# Reading a minibinder's interface with ribosomal protein S9

Our target is the archaeal 30S ribosomal protein S9.

Target sequence: MTNKKTINTSGKRKQAIARASLKAGKGTVTINNISIDVYSPEMAKLRIQEPLILAGARAKGVNVRIKVRGGGVTGQADAVRLALAKALAEHDNTLKQVFLDYDRQLLVADVRRKESSKPNSHGQARAKRQKSYR

Starting minibinder: SEYGRLAMRLIRSQLRQARKHPEFAGMREAEFSDADLERVAEVLGDDEFPGNVGQDFLRIMKREMRKVRNQ

The predicted pose of the binder on its target:
């Protein structure tokens, strides 16, 4: 009996790329084979926990395995966070609005860098050294 | 701190949801005692996820909210 209830999502932040695989289970979450319960540093752990805490009981009954590579600690945490949130939202669509109300970056890759076509305005206000800042 | 700001963002989201329940309606952020926070976690189902995620977050919530009450 082939059951295709595995949800696969990905997330990217800076150089970090994460892939999440979600399927029925008991609510375990692992990142590169490490349980989220002992993930460190605490800042990264909390960022990854955000979608789980927001989901609460809606994340009951699933297991999520996440593989992440590239980037630094904060980039990896953000990539994992995005992949996890997308997987949870595909699993339970009512989470989409919860995540969007909390932080759009849980479901939408950060595209603020779109201003790369205009990478720093040509304003040089600091170079003027206005008297009010001297 | 950056951790404190992240934690408080998540805590405030939880308290906002809690205020939709009559027993917490209108409560100001500094009014939530540790016992109130335990009740919030119960009402919102934050402790439904297996593992330590809910317990860890309740501990974080109490610690950070104690700072708020002491400010």
């Amino acid at each position: 009996m082939t059951n295709k209830k595995t949800i696969n999502t990905s997330g990217k932040r800076k150089q970090a790329i994460a892939r999440a695989s979600l399927k029925a289970g008991k609510g375990t979450v692992t990142i590169n084979n490490i349980s989220i319960d002992v993930y460190s540093p605490e800042m990264a752990k909390l960022r990854i926990q955000e979608p789980l805490i927001l989901a609460g009981a809606r994340a009951k009954g699933v297991n999520v395995r996440i593989k992440v590579r590239g980037g630094g600690v904060t980039g990896q945490a953000d990539a994992v966070r995005l992949a996890l949130a997308k997987a949870l939202a595909e699993h339970d669509n009512t989470l989409k609005q919860v995540f969007l109300d909390y932080d759009r970056q849980l479901l939408v890759a950060d595209v603020r860098r779109k201003e790369s076509s205009k990478p720093n305005s040509h304003g040089q206000a600091r170079a003027k050294r206005q008297k009010s800042y001297r | 701190s950056e951790y404190g700001r992240l934690a408080m963002r998540l805590i405030r989201s939880q308290l906002r949801q809690a205020r939709k329940h009559p027993e917490f309606a209108g409560m100001r952020e500094a009014e939530f005692s540790d016992a109130d926070l335990e009740r919030v976690a119960e009402v919102l189902g934050d402790d439904e996820f297996p593992g330590n995620v809910g317990q860890d977050f309740l501990r974080i919530m109490k610690r950070e909210m104690r700072k708020v009450r002491n400010q």

Nothing here is measured in a lab: every structure and every call on an effect comes from computer prediction.

## Trial 1

L10E+Q14L+F49D in the binder — predicted call: far worse than the start. Beforehand, binder L10 sits against target E50, I53, L54 and Y102, binder Q14 against target I53, and binder F49 against target L52 and A59. The variant cannot be placed reliably. Putting two acids against largely nonpolar surface is a plausible cause, since burying a charge strips away its water.

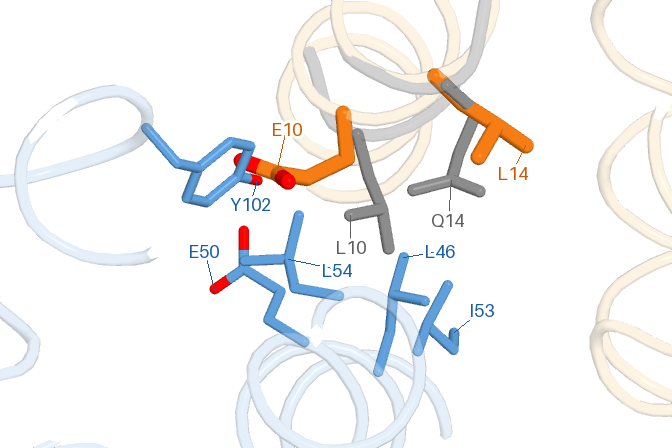
L10E+Q14L on the earlier pose, with old side chains gray, new ones orange, and target residues including E50, I53 and L54 blue. Throughout, dashed lines are the polar contacts of just the one model drawn; the description keeps to bonds found in a majority of the models.

## Trial 2

Under L6A+L10A+D56L, the predicted affinity of this binder moves sharply downward. The two leucines of its first helix cover a strip from target M43 to L54, while binder D56 pairs with target K45. We get no dependable pose, but alanine is presumably too short to fill that strip, and leucine cannot form a salt bridge.

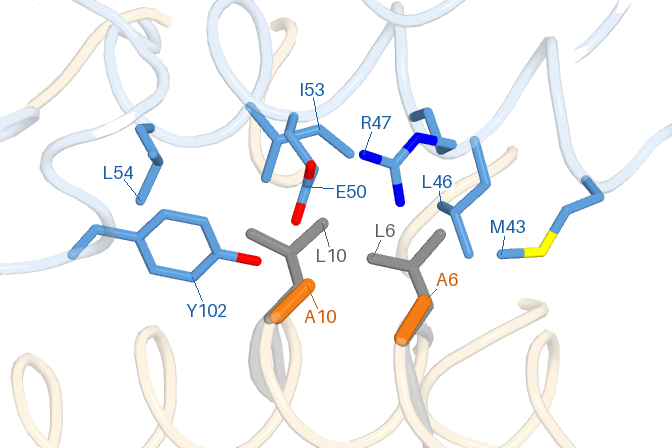
L6A+L10A on the earlier pose, with target M43, L46, I53 and Y102.

## Trial 3

The S13D+E48D+F57D variant's modelled affinity probably sinks far below the running best. The original residues touch target Y102, K60 and I53, respectively, and their replacements have no trustworthy placement. I suspect F57D, which offers a charge to the target's nonpolar I53, though we cannot separate the three.

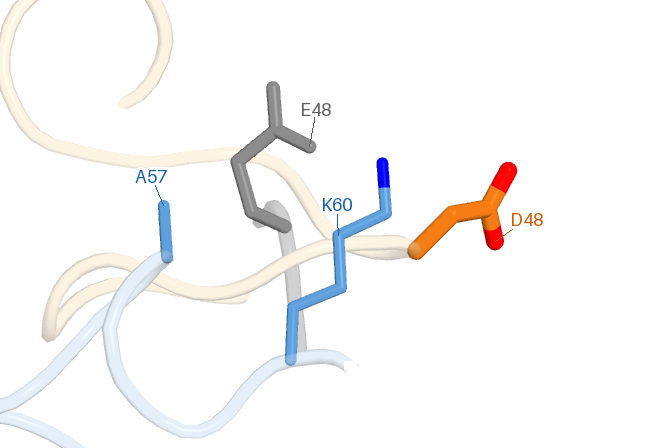
E48D on the earlier pose, with target A57 and K60.

## Trial 4

Y3F+Q14I+F49L, when placed in the running best, shifts predicted binding very favorably. Binder F3 keeps tyrosine's contacts with target E42, M43 and L46. Binder I14 reaches target L54 as well as I53. In the binder's loop, L49 keeps target L52 and trades A59 for I53 and G56, while binder L44 gains a backbone hydrogen bond to target A57. A closer nonpolar fit around target I53 may explain the gain. We carry all three substitutions forward.

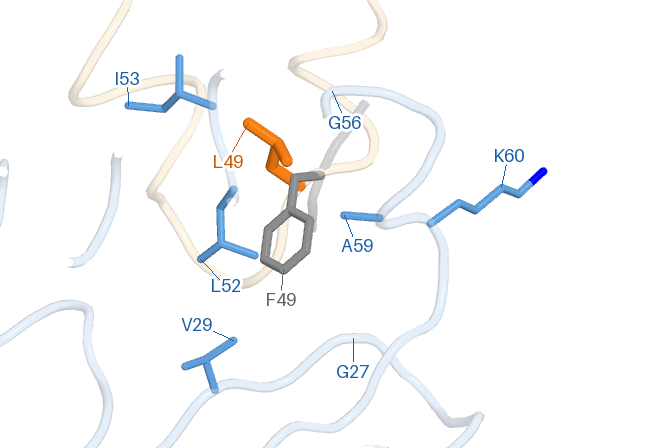
F49L with target L52, I53, G56 and A59.

## Trial 5

E2L+G51Y+V53S — predicted call: far worse. Binder position 2 still touches target M43, and the new tyrosine hydrogen-bonds to target K45 and Q49. But serine only grazes the target, where valine rested on its Q49 and I53. The pose shifts, and binder I14 loses target I53 and L54. The new contacts apparently cannot repay the lost packing.

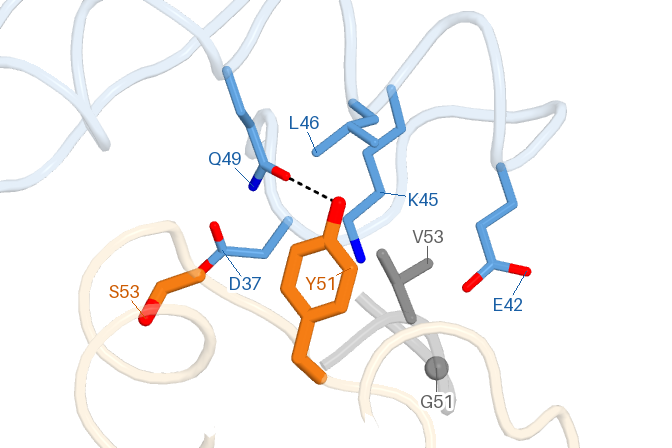
G51Y+V53S with target D37, K45 and Q49, the old binder overlaid on the new pose.

## Trial 6

Under F3Y+L6R+L49R, the computed affinity moves steeply downward. Binder position 3 keeps its partners, and binder R6 approaches the like charge of target R47. Binder R49 swaps leucine's packing for hydrogen bonds to the backbone of target L52 and G56, and the backbone bond to target A57 disappears. That disturbed loop is a likely contributor.

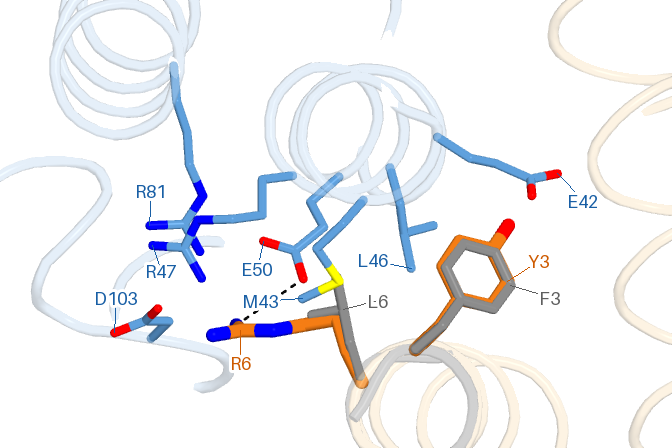
F3Y+L6R with target E42, M43, L46 and R47.

## Trial 7

The F3I+L6F+L10R variant's predicted affinity probably falls far below the running best. All three positions lie on the face of the binder's first helix that covers target M43, L46 and I53. With no credible pose, we can only infer that arginine suits the nonpolar site of binder L10 poorly. The two changes in shape may also cost something.

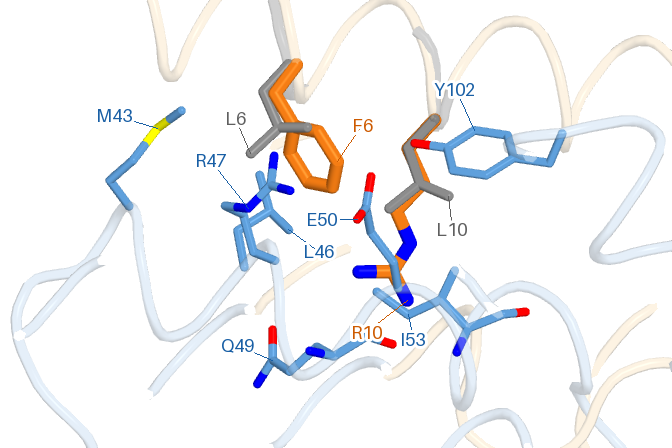
L6F+L10R on the earlier pose, with target M43, L46, E50 and I53.

## Trial 8

L6R+L44S+R69K, when placed in the running best, leaves predicted binding about where it was. Binder R6 keeps target M43 and L46 and forms salt bridges to E50 and D103, perhaps offsetting repulsion from target R47 and R81. Binder S44 retains the backbone bond to target A57, and position 69 still has no steady contact. We keep none of these, but the tolerance of L6R points toward L49R in trial 6.

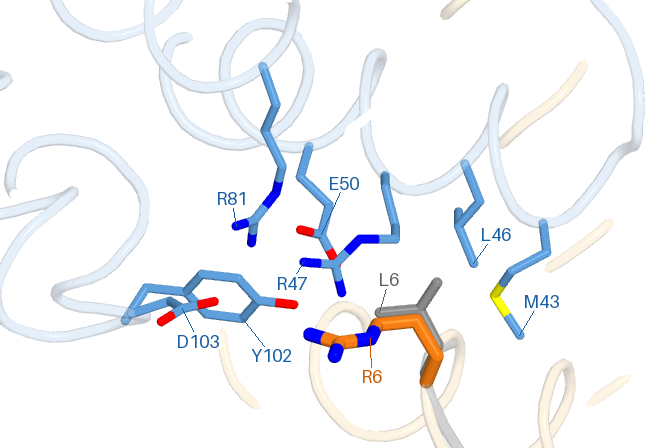
L6R with target R47, E50, R81 and D103.

## Trial 9

R9N+P50T+V53L — predicted call: far worse. In the running best, binder R9 bonds to target D103 and the backbone of Y102, binder P50 lies against target G27 through V29, and binder V53 meets target Q49 and I53. The variant's placement is uncertain. A lost charge, a looser loop or leucine's different branching could each contribute.

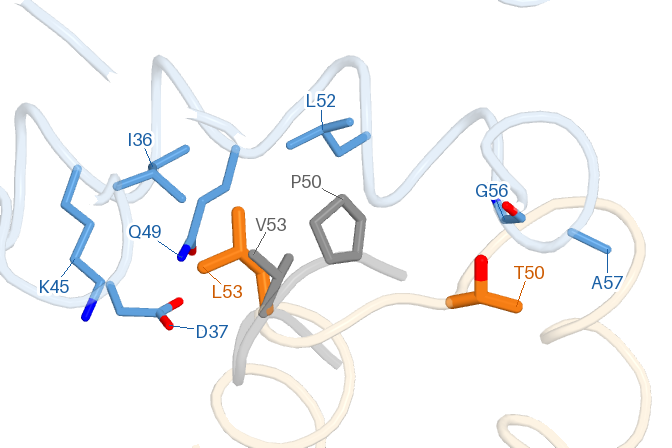
P50T+V53L on the earlier pose, with target I36, Q49 and L52.

## Trial 10

Under L10P+E48K+N52I, the expected affinity moves far downward. No reliable pose emerges, so we reason from chemistry. Proline may distort the binder's first helix where leucine met target I53 and L54. Lysine turns a partner of target K60 into a like charge, and isoleucine brings a nonpolar group beside target D37.

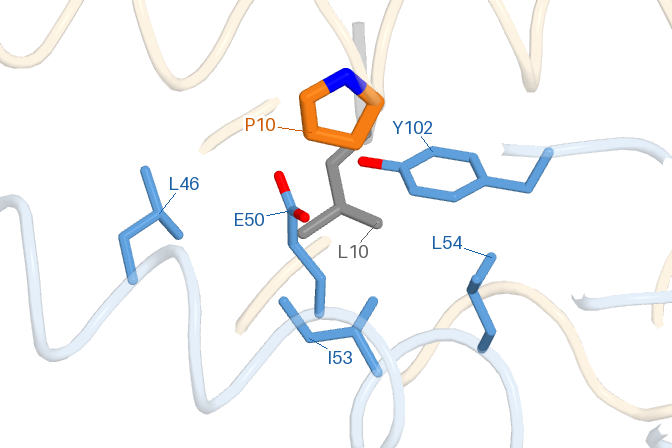
L10P with target E50, I53, L54 and Y102.

## Trial 11

The Q17M+D46L+V53I variant's modelled affinity probably rises above the running best. Binder M17 settles against target L54, which glutamine only brushed. Binder position 46, previously without a steady partner, now lays a leucine on target I53. At binder position 53, isoleucine's extra carbon adds target I36 to valine's contacts. Broader nonpolar coverage seems to outweigh a lost salt bridge between binder D56 and target K45. All three substitutions go forward.

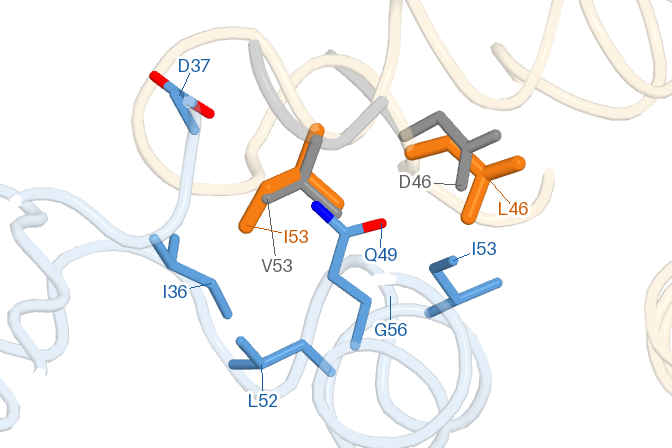
D46L+V53I with target I36, Q49 and I53.

## Trial 12

L6E+M17Q+N52S, when placed in the running best, leaves computed binding essentially unchanged. Binder E6 gives up target L46 and pairs with R47, although target E50 is close. Binder Q17 hydrogen-bonds to the backbone of target L54, and binder S52 to target D37. We keep the running best. Losing methionine at no net cost hints that D46L or V53I matters more in trial 11.

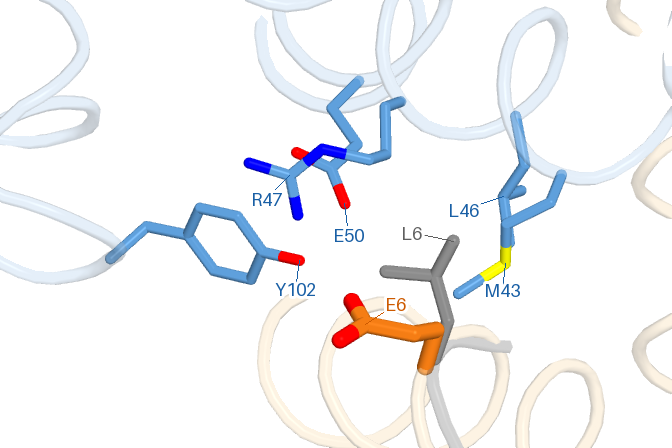
L6E with target M43, R47 and E50.

## Trial 13

R9I+M17F+G45T — predicted call: far worse. The complex cannot be modelled with confidence. Isoleucine cannot reproduce arginine's bonds to target Y102 and D103, which echoes trial 9. Still, a rigid ring beside target L54, or a branched residue replacing the binder's loop glycine near target G56, could also hurt.

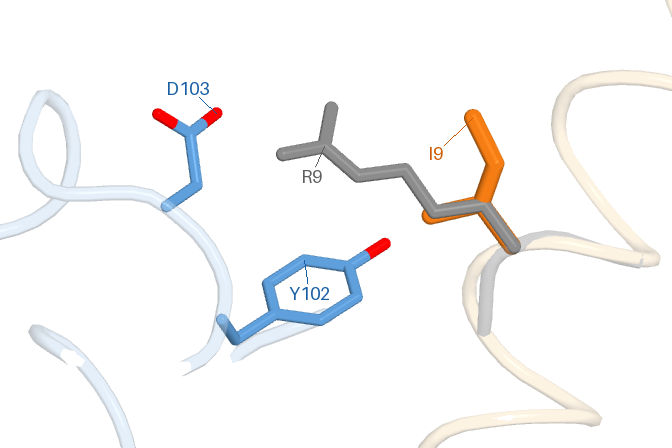
R9I on the earlier pose, with target Y102 and D103.

## Trial 14

Under A7G+L10F+L46R, the predicted affinity moves sharply downward. Both replaced binder leucines rested on target I53, whereas binder A7 hardly reached the target. Lacking a dependable pose, we can suggest that phenylalanine crowds its site, arginine spoils a nonpolar contact, or glycine loosens the helix.

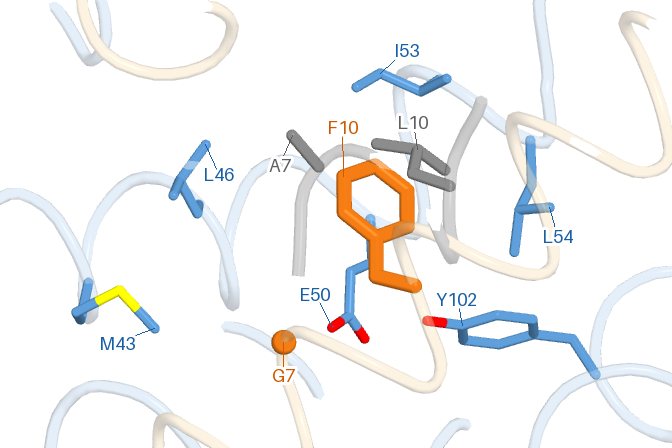
A7G+L10F with target L46, I53, L54 and Y102.

## Trial 15

The S13R+S33T+Q55E variant's computed affinity probably stays level with the running best. Binder R13 extends serine's contact with target Y102 to L54 and D101, but binder M17 loses target L54 as binder I14 regains it. Binder positions 33 and 55 have no steady partners either way. This looks like an even exchange, and we carry nothing forward.

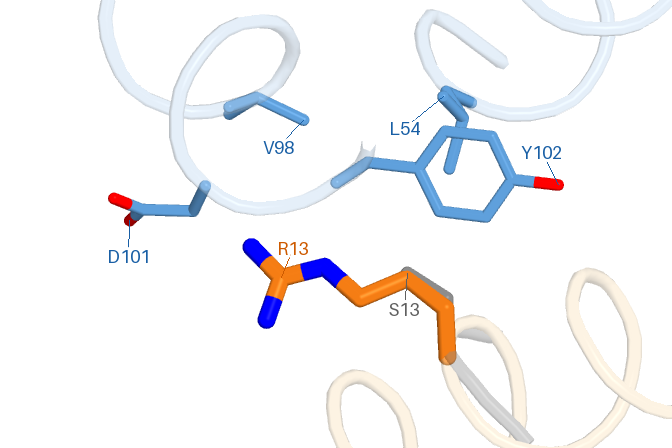
S13R with target L54, D101 and Y102.

## Trial 16

F3R+R9K+E48D, when placed in the running best, leaves predicted binding about where it was. Binder R3 holds target E42 and M43 but loses L46, and binder D48 touches target K60 without the salt bridge. Notice that binder K9 still pairs with target D103, suggesting that charge matters more here than arginine's hydrogen bond to the target backbone. The running best stands.

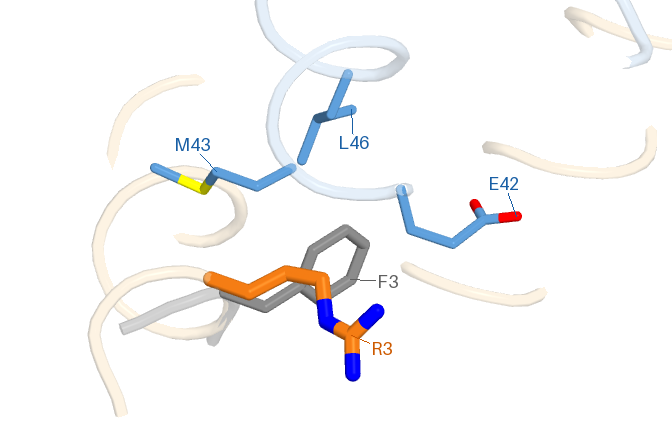
F3R with target E42, M43 and L46.

## What the predictions favor

The best design overall comes from trial 11. It carries Y3F+Q14I+Q17M+D46L+F49L+V53I and is predicted to bind far better than the start, with a confidently modelled interface.

Final sequence: SEFGRLAMRLIRSILRMARKHPEFAGMREAEFSDADLERVAEVLGLDELPGNIGQDFLRIMKREMRKVRNQ

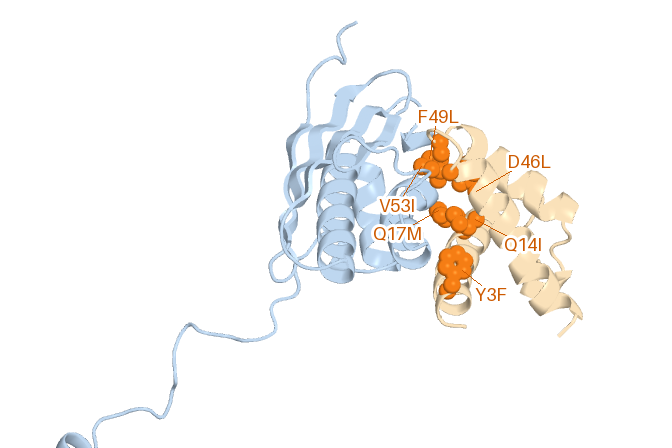
The final complex, with the target pale blue, the binder pale orange and side chains that differ from the start as orange spheres.

Because the substitutions come in threes, advice on any one position is an inference. Above all, the predictions favor nonpolar cover for target L52, I53 and L54. On the binder, that means leucine at 10, 46 and 49, isoleucine at 14 and 53, and phenylalanine at 57. They also favor arginine or lysine at binder position 9, facing target D103.

The edges look more forgiving. Binder positions 3, 6, 13 and 17 accept some charged or polar replacements, and serine serves at 44 and 52, which bond to the target through their backbones.

What should we avoid? The predictions disfavor charged or small polar side chains in the cluster around target I53, and loss of the positive charge at binder position 9. Be especially wary of replacing binder L10: every variant that does so, whether with a smaller, larger, charged or helix-breaking residue, is predicted to bind far worse.